How does an antibody hold a surface where carboxylates sit right beside greasy side chains? Burying an acidic group costs it its water, so a binder must offer hydrogen bonds or positive charge in return, while still fitting closely against the hydrocarbon next door. That is the problem posed by this site, a stretch of helices and loops on a PilT protein domain protein from Bacillota.

The target sequence: MTQGYFLDTSVLFKRYIIETGSEAVNRLFDSEKEPLLFISTVTLPEVISNLRRLVDVDEVLTEEEFMALKATFLGDIGDGLLELVELTPDILLHSLEILSRQYVTPLDAIQLASALSLPEKPVFVCADQKLSRLAGEYGLPVLEPAH

The starting antibody Fv: VH: EVQLQESGPSLVKPSQTLSLTCSVTGDSVDKSSYSWIRKFPGNKLEYMGYISKSGKTHYHPSLKSRISITRDTSKNQHYLQLSSVTTEDTATYYCANLDNYYWGEGTLVTVSA VL: DIVLTQSPATLSVTPGDSVSLSCRASQSVLSILHWYQQKSHESPRLLIKYAKERASGIPSRFSGSGSGTDFTLSINSVETEDFGMYFCQQFNVGLLTFGGGTKLEIK

This is the structural model for those sequences.
Amino acid sequence: MTQGYFLDTSVLFKRYIIETGSEAVNRLFDSEKEPLLFISTVTLPEVISNLRRLVDVDEVLTEEEFMALKATFLGDIGDGLLELVELTPDILLHSLEILSRQYVTPLDAIQLASALSLPEKPVFVCADQKLSRLAGEYGLPVLEPAH
Amino acid sequence: EVQLQESGPSLVKPSQTLSLTCSVTGDSVDKSSYSWIRKFPGNKLEYMGYISKSGKTHYHPSLKSRISITRDTSKNQHYLQLSSVTTEDTATYYCANLDNYYWGEGTLVTVSA
Amino acid sequence: DIVLTQSPATLSVTPGDSVSLSCRASQSVLSILHWYQQKSHESPRLLIKYAKERASGIPSRFSGSGSGTDFTLSINSVETEDFGMYFCQQFNVGLLTFGGGTKLEIK
């Protein structure tokens, strides 16, 4: 039985920009068990925007490095290392219900609703303690990468 | 074509400040990031830091208390200052545009009494 | 915090030999790994960028491979002009690190 993991954007980002927790994330990608790694389709613009911020705002990434990291990320999807969960009307409506019960950002609500939409409950992998706690309240097992 | 040229004194006394200039031609110093790298005797390279196109600086943590990288856009130059030098700072110093992989010719700086 | 370990430190060869130089990263750097050559009295010269892309003007006898933590620079049929130092280099958001280098010398 293959274990599924749903990667919140902040967790996925640790694969492309090395920081605390990157080793734990890379172990999922390198695992011989070949787990199913899920992301939302909204994760695509989030990752690209975060990389762009490193170029334009923080100025710690070059244009060439941005293009290389973007190609690597899209290649992870194209090679089947990352499975996309499409933003369906049902997921959108579920995210509205989540947003109606407590404050969370729209993108975080969509991330959580996307994970909950999977036929078998994935492990929700998240670096944000508030979102992790909320995912647990909705019945998902949770993994926080090591600091 | 972009060209980088380091200049400054080749001899600096211990405890003084090492000051180097990088003159840039073929590019504007505020359109790219410009870096300083040094090569020690024994052929070890150490990245020191850079100044970004908007003027933000980033320094190697081991040098953070002693290093300053600045620029003058009207002269199209950027500068390295390294304070409180010791003989262990003896090295060949390079300026570089690592965005486009251009390196200066390097300048040997000896720290000696 | 990323350490690049190059091996061997010195490699003695005869022109015409083929060689492989190793660079190991302490953490995954994906494919963000560059190779430089530095001959005596010259500035470093980019050979390979992003693990396997030859820089402009670099002969096809140079090739790079690897991803993640283990990288290799290969030189097929070493020529006399190839002797010198070889460095790997990685980048992580404003912090660059270099490997300790491999000296390629004539046997």

All structures and binding changes here come from computation, with nothing measured in the lab. Numbering runs sequentially along each chain, without an antibody numbering scheme. Binder residues are marked VH or VL, and unmarked residues belong to the target. Each variant is built on the best design so far, called the template, and compared with it.

In the starting model, CDR-H2 meets the target loop around Glu59, while CDR-H3 and CDR-L2 converge on Glu64 in the following helix. CDR-L1 touches Arg15, Tyr16 and Leu69, and CDR-L3 lies against Ile17, Ile18 and Val60.

What does VL p.Ile32Thr do in CDR-L1? It is expected to hurt badly. The isoleucine rests against Leu69, whereas with threonine the complex has no reliable predicted arrangement, so there are no new contacts to inspect. A shorter, more polar side chain is plausibly a poor partner for leucine. The starting design remains the template.

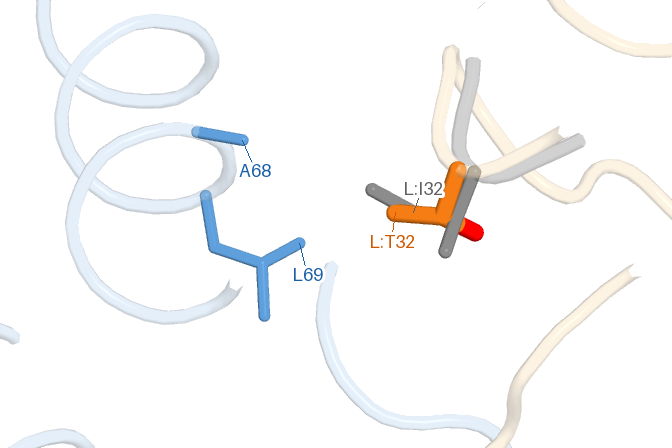
VL p.Ile32Thr near the target's Ala68 and Leu69, with the old side chain in gray, the new one in orange and target residues in blue. Dashes in these pictures mark polar contacts in a single prediction; the description keeps to bonds found in a majority of the models.

How about VH p.Ser52Arg together with VH p.Ser54Arg in CDR-H2? The modelled interaction gets far weaker, and the variant is dropped. Both serines hydrogen-bond to Glu59 in the template, but the arginine version cannot be placed on the target with confidence. Opposite charges look attractive on paper, yet these long side chains may not fit where small hydroxyls do. Their separate effects are unknown.

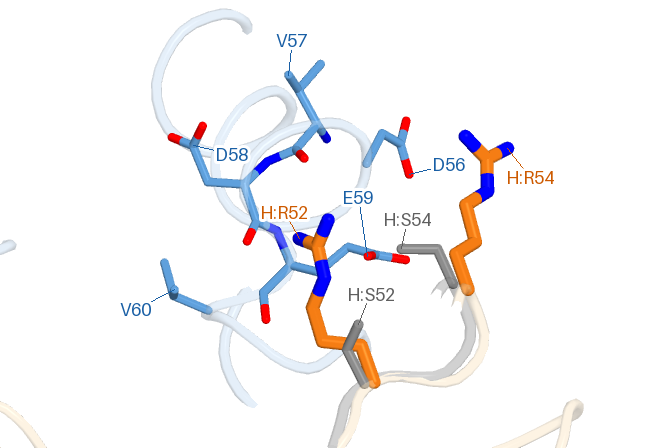
VH p.Ser52Arg and VH p.Ser54Arg, laid onto the earlier design's pose, beside target residues Asp56 through Val60.

What happens when VL p.Ile32Met is paired with VL p.Leu96His? This variant outperforms the template in silico and takes its place. Where isoleucine touched only Leu69, methionine also lies against Glu65 and Ala68, although VL Phe91 loses its contact with Leu61. A long, flexible, nonpolar side chain seems well suited to this helix face. VL position 96, in CDR-L3, has no consistent target contact before or after, but its contribution cannot be separated from the methionine's.

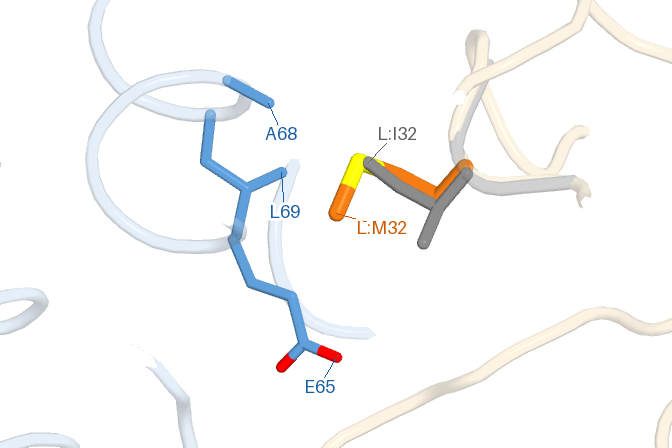
VL p.Ile32Met with the target's Glu65, Ala68 and Leu69.

And VH p.Leu98Arg, in CDR-H3? It is expected to help, and it is carried forward. The leucine made no lasting contact. Arginine hydrogen-bonds to the Val60 backbone, leans on Thr62 and forms a salt bridge with Glu65, so its reach and its hydrogen-bond donors probably explain the gain. There is some give elsewhere: VH Tyr50 and VL Gly94 lose their bonds to the backbone of Glu59 and Val60, respectively.

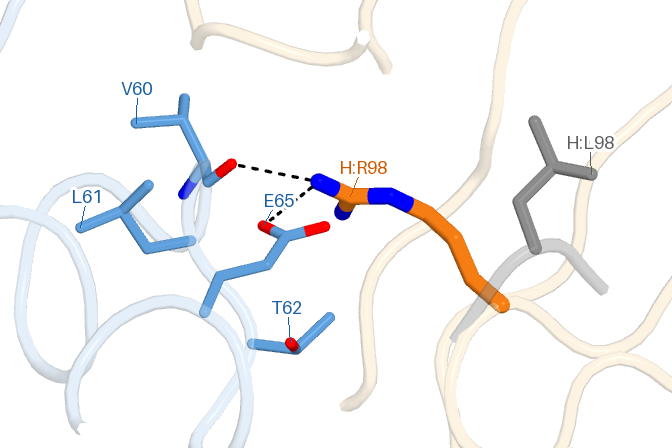
VH p.Leu98Arg among the target's Val60, Leu61, Thr62 and Glu65.

Where does combining VH p.Arg98Lys with VH p.Tyr101Val lead? The modelled interaction gets weaker, so the template stands. Lysine keeps the Glu65 salt bridge but gives up Val60 and Thr62. Valine, also in CDR-H3, replaces neither the tyrosine's hydrogen bond to Glu64 nor its packing there. Glu64 also loses its bond with VL Tyr50 and ends up near the acidic VH Asp99 and VL Glu53. Either mutation could be responsible.

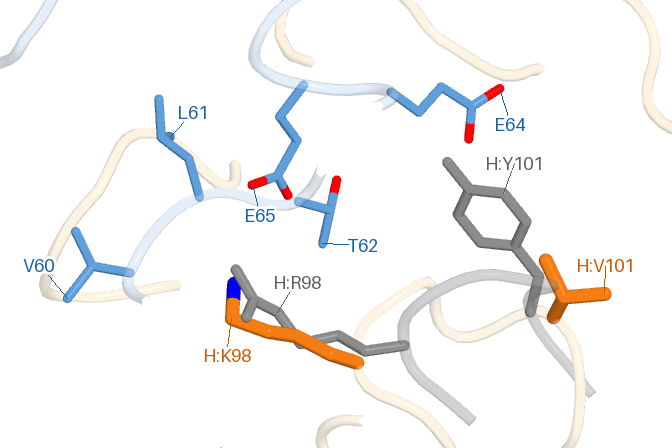
VH p.Arg98Lys and VH p.Tyr101Val with the target's Val60, Thr62, Glu64 and Glu65.

What comes of VH p.His58Tyr in CDR-H2? The variant performs about the same in silico and is not adopted. Both rings sit against Val60, and tyrosine adds a hydrogen bond to the Asp58 backbone. That bond may simply be worth no more than the ones to water that it replaces.

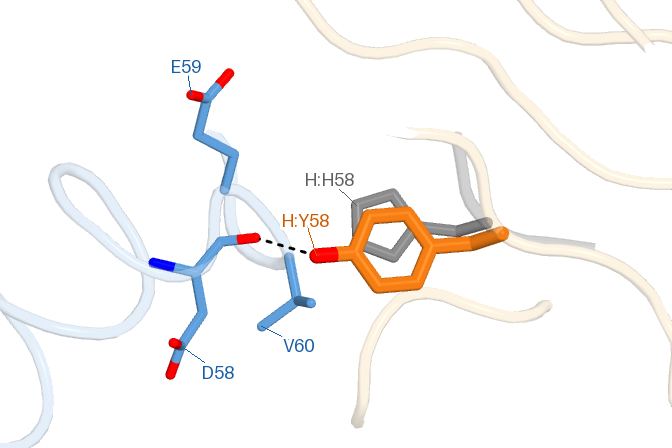
VH p.His58Tyr next to the target's Asp58, Glu59 and Val60.

How do VL p.Phe91Val and VL p.Val93Gly fare in CDR-L3? Together they make the modelled interaction stronger, and both enter the template. The phenylalanine had pressed against Glu65, and the original valine against Ile17, Val60 and Leu61. Their smaller replacements only graze the target.

The gains appear elsewhere. VH Tyr50 recovers its bond to the Glu59 backbone, VL Val29 meets Ile18, and VL Tyr50 settles against Glu65. The VH Arg98 salt bridge disappears, though in this template VL His96 hydrogen-bonds to Glu65. Less bulk in CDR-L3 may let the surrounding loops seat better, but neither mutation can be credited alone.

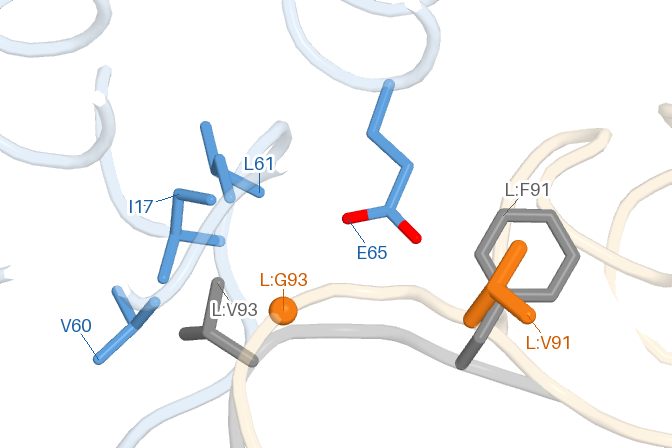
VL p.Phe91Val and VL p.Val93Gly facing the target's Ile17, Val60, Leu61 and Glu65.

What if VL p.Met32Ile is combined with VL p.Tyr50His in CDR-L2? The pair is expected to hurt a great deal and is discarded. Isoleucine again reaches only Leu69. The tyrosine had lain along Glu64, Glu65 and Ala68, hydrogen-bonding to Glu64 and the Glu65 backbone, while histidine merely rests on Glu64. VL His96 also loses its bond to Glu65. The VH Arg98 salt bridge returns, but apparently cannot make up for the thinner coverage of this helix.

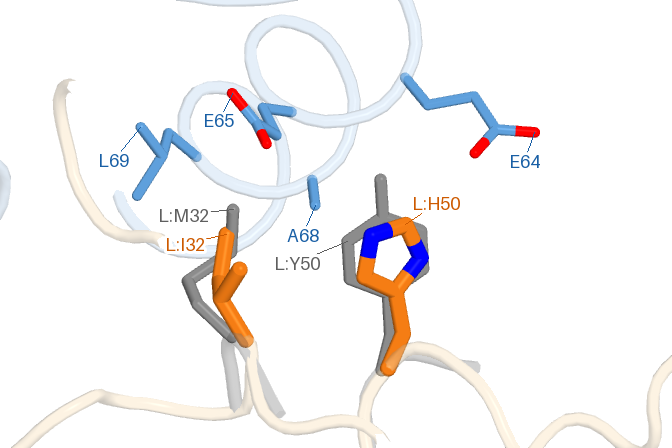
VL p.Met32Ile and VL p.Tyr50His along the target's Glu64, Glu65, Ala68 and Leu69.

What is the effect of VH p.Lys53Arg with VL p.Tyr50Thr? This variant underperforms in silico, leaving the template unchanged. At VH position 53 in CDR-H2, lysine and arginine alike hardly reach Glu59. Threonine just brushes Ala68 and loses the tyrosine's hold on Glu64 and Glu65. That makes it the likelier cause, since its hydroxyl sits on a much shorter side chain.

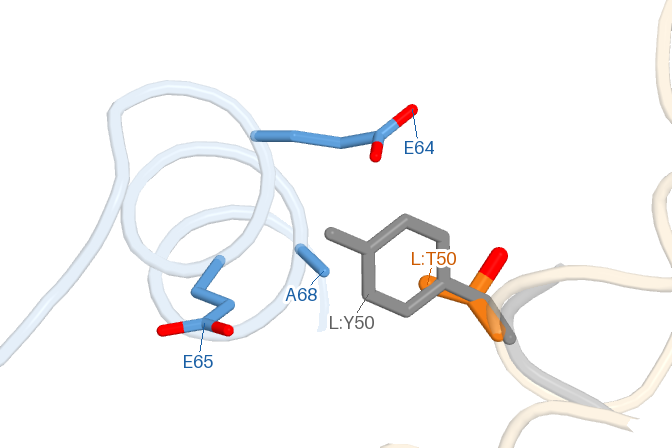
VL p.Tyr50Thr with the target's Glu64, Glu65 and Ala68.

How does the design respond to VL p.Leu30Arg and VL p.Asn92Ile? The modelled interaction weakens sharply, and neither is kept. The leucine in CDR-L1 lay against Arg15 and Tyr16. Arginine finds a salt bridge with Asp76, but leaves Tyr16 and brings its positive charge close to Arg15. In CDR-L3, isoleucine still touches Ile18, but cannot reproduce the asparagine's hydrogen bonds to the Tyr16 and Ile18 backbone. Repulsion and lost backbone bonds could both contribute.

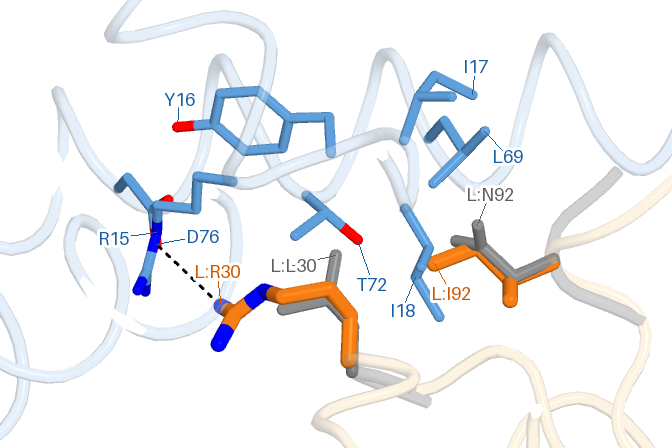
VL p.Leu30Arg and VL p.Asn92Ile near the target's Arg15, Tyr16, Ile18 and Asp76.

What about VL p.Val29Gly alongside VL p.Val91Trp? The variant underperforms by a wide margin in silico and is set aside. Glycine in CDR-L1 gives up the valine's contact with Ile18 and only skims Arg15 and Asn26. Tryptophan reaches Ile17 and Leu61, where valine scarcely met Glu65. Meanwhile, VL Met32 leaves Ala68, and both VH Tyr50 and VL Tyr50 lose their bonds to the target backbone. A large ring here may push its neighbours out of place, though glycine could also loosen CDR-L1.

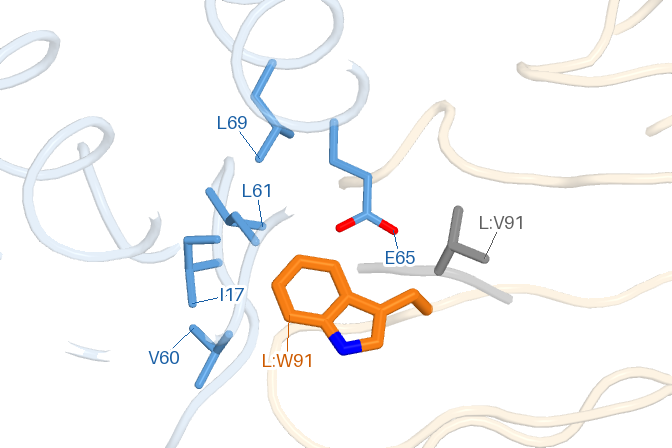
VL p.Val91Trp among the target's Ile17, Val60, Leu61, Glu65 and Leu69.

What does VH p.Tyr101Gln do on its own? It is expected to hurt, so the tyrosine stays. Glutamine can donate hydrogen bonds, yet it makes no stable contact with Glu64. As in the variant with valine here, VL Tyr50 loses its own Glu64 bond and VH Asp99 sits close to that like charge. The ring therefore seems to help organize the whole group around this glutamate.

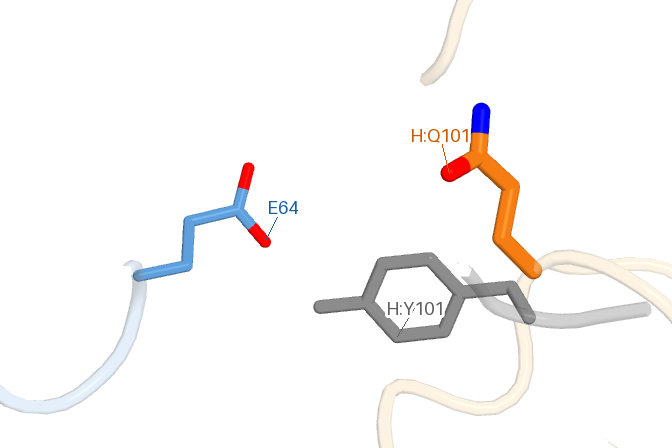
VH p.Tyr101Gln and the target's Glu64.

How do VH p.Ser54Tyr and VH p.Asp99Ser work out together? The modelled interaction gets much weaker, and the template is retained. VH Ser54 had hydrogen-bonded to Glu59 through both its side chain and its backbone, whereas tyrosine only leans against it. VH position 99 in CDR-H3 stays at the fringe, near Thr62, with either residue. The lost Glu59 bonds are the more obvious suspect, although they are not tested separately.

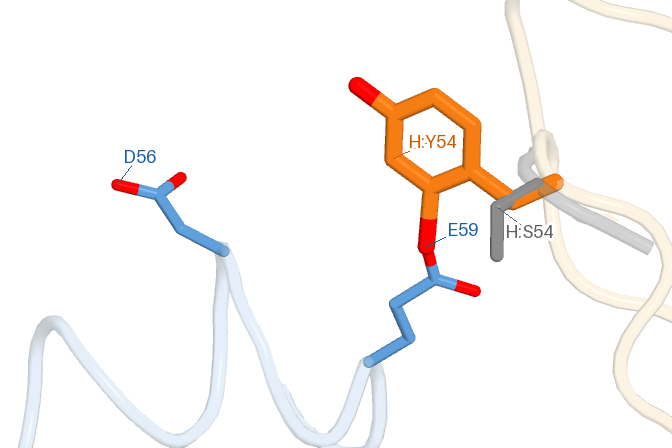
VH p.Ser54Tyr beside the target's Asp56 and Glu59.

What follows from VL p.Val29Tyr plus VL p.Tyr50Asn? The combination is expected to hurt severely and is not carried forward. At VL position 29, tyrosine contacts Ile18 as valine did. Asparagine, however, keeps none of VL Tyr50's contacts with Glu64, Glu65 and Ala68. Every variant with a smaller residue there has lost ground, which suggests the full ring matters, though each also carries another mutation.

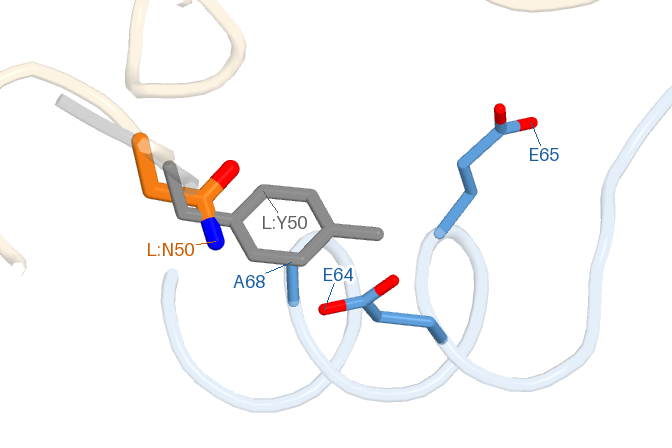
VL p.Tyr50Asn with the target's Glu64, Glu65 and Ala68.

And what of VH p.Tyr50Ser in CDR-H2? It underperforms in silico and is left out. Tyrosine hydrogen-bonds to the Glu59 backbone, which serine is presumably too short to reach. The bonds from VL Gly94 to Val60 and from VL His96 to Glu65 also go. New contacts, including a VH His58 bond to the Asp58 backbone and the VH Arg98 salt bridge, do not appear to compensate.

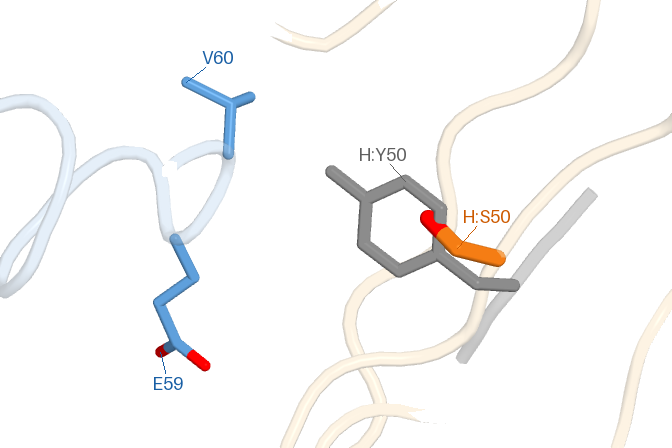
VH p.Tyr50Ser near the target's Glu59 and Val60.

The best design overall is therefore the template carrying VH p.Leu98Arg with VL p.Ile32Met, p.Phe91Val, p.Val93Gly and p.Leu96His. It far outperforms the starting antibody in silico, and its interface is predicted with confidence.

Its sequences: VH: EVQLQESGPSLVKPSQTLSLTCSVTGDSVDKSSYSWIRKFPGNKLEYMGYISKSGKTHYHPSLKSRISITRDTSKNQHYLQLSSVTTEDTATYYCANRDNYYWGEGTLVTVSA VL: DIVLTQSPATLSVTPGDSVSLSCRASQSVLSMLHWYQQKSHESPRLLIKYAKERASGIPSRFSGSGSGTDFTLSINSVETEDFGMYFCQQVNGGLHTFGGGTKLEIK

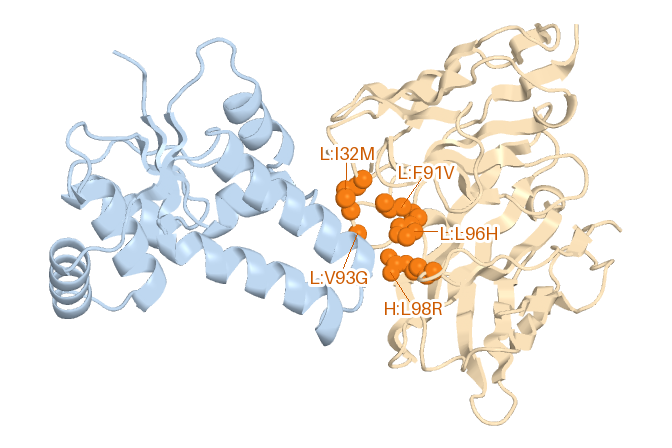
The whole final complex, with the target in pale blue, the binder in pale orange and side chains that differ from the start as orange spheres.

So what does this target want? The predictions favor well-placed hydrogen-bond donors around its glutamates: small serines at VH 52 and 54 for Glu59, tyrosines at VH 101 and VL 50 for Glu64, supported by a salt bridge from VL Lys49, and histidine at VL 96 for Glu65. They also favor partners for its exposed backbone, namely VH Tyr50 at Glu59, VH Arg98 and VL Gly94 at Val60, and VL Asn92 at Tyr16 and Ile18. Nonpolar side chains suit the rest, with methionine at VL 32 across Ala68 and Leu69, leucine at VL 30 on Arg15 and Tyr16, and valine at VL 29 on Ile18, while VL 91 and 93 are best kept small.

The same predictions argue against bulk at the serines facing Glu59, threonine at VL 32, shrinking the interface tyrosines and placing positive charge beside Arg15. Several of these lessons rest on paired mutations and remain inferences. Across the variants, an extra salt bridge is a poor guide to predicted binding when it comes at the expense of packing and hydrogen bonds nearby.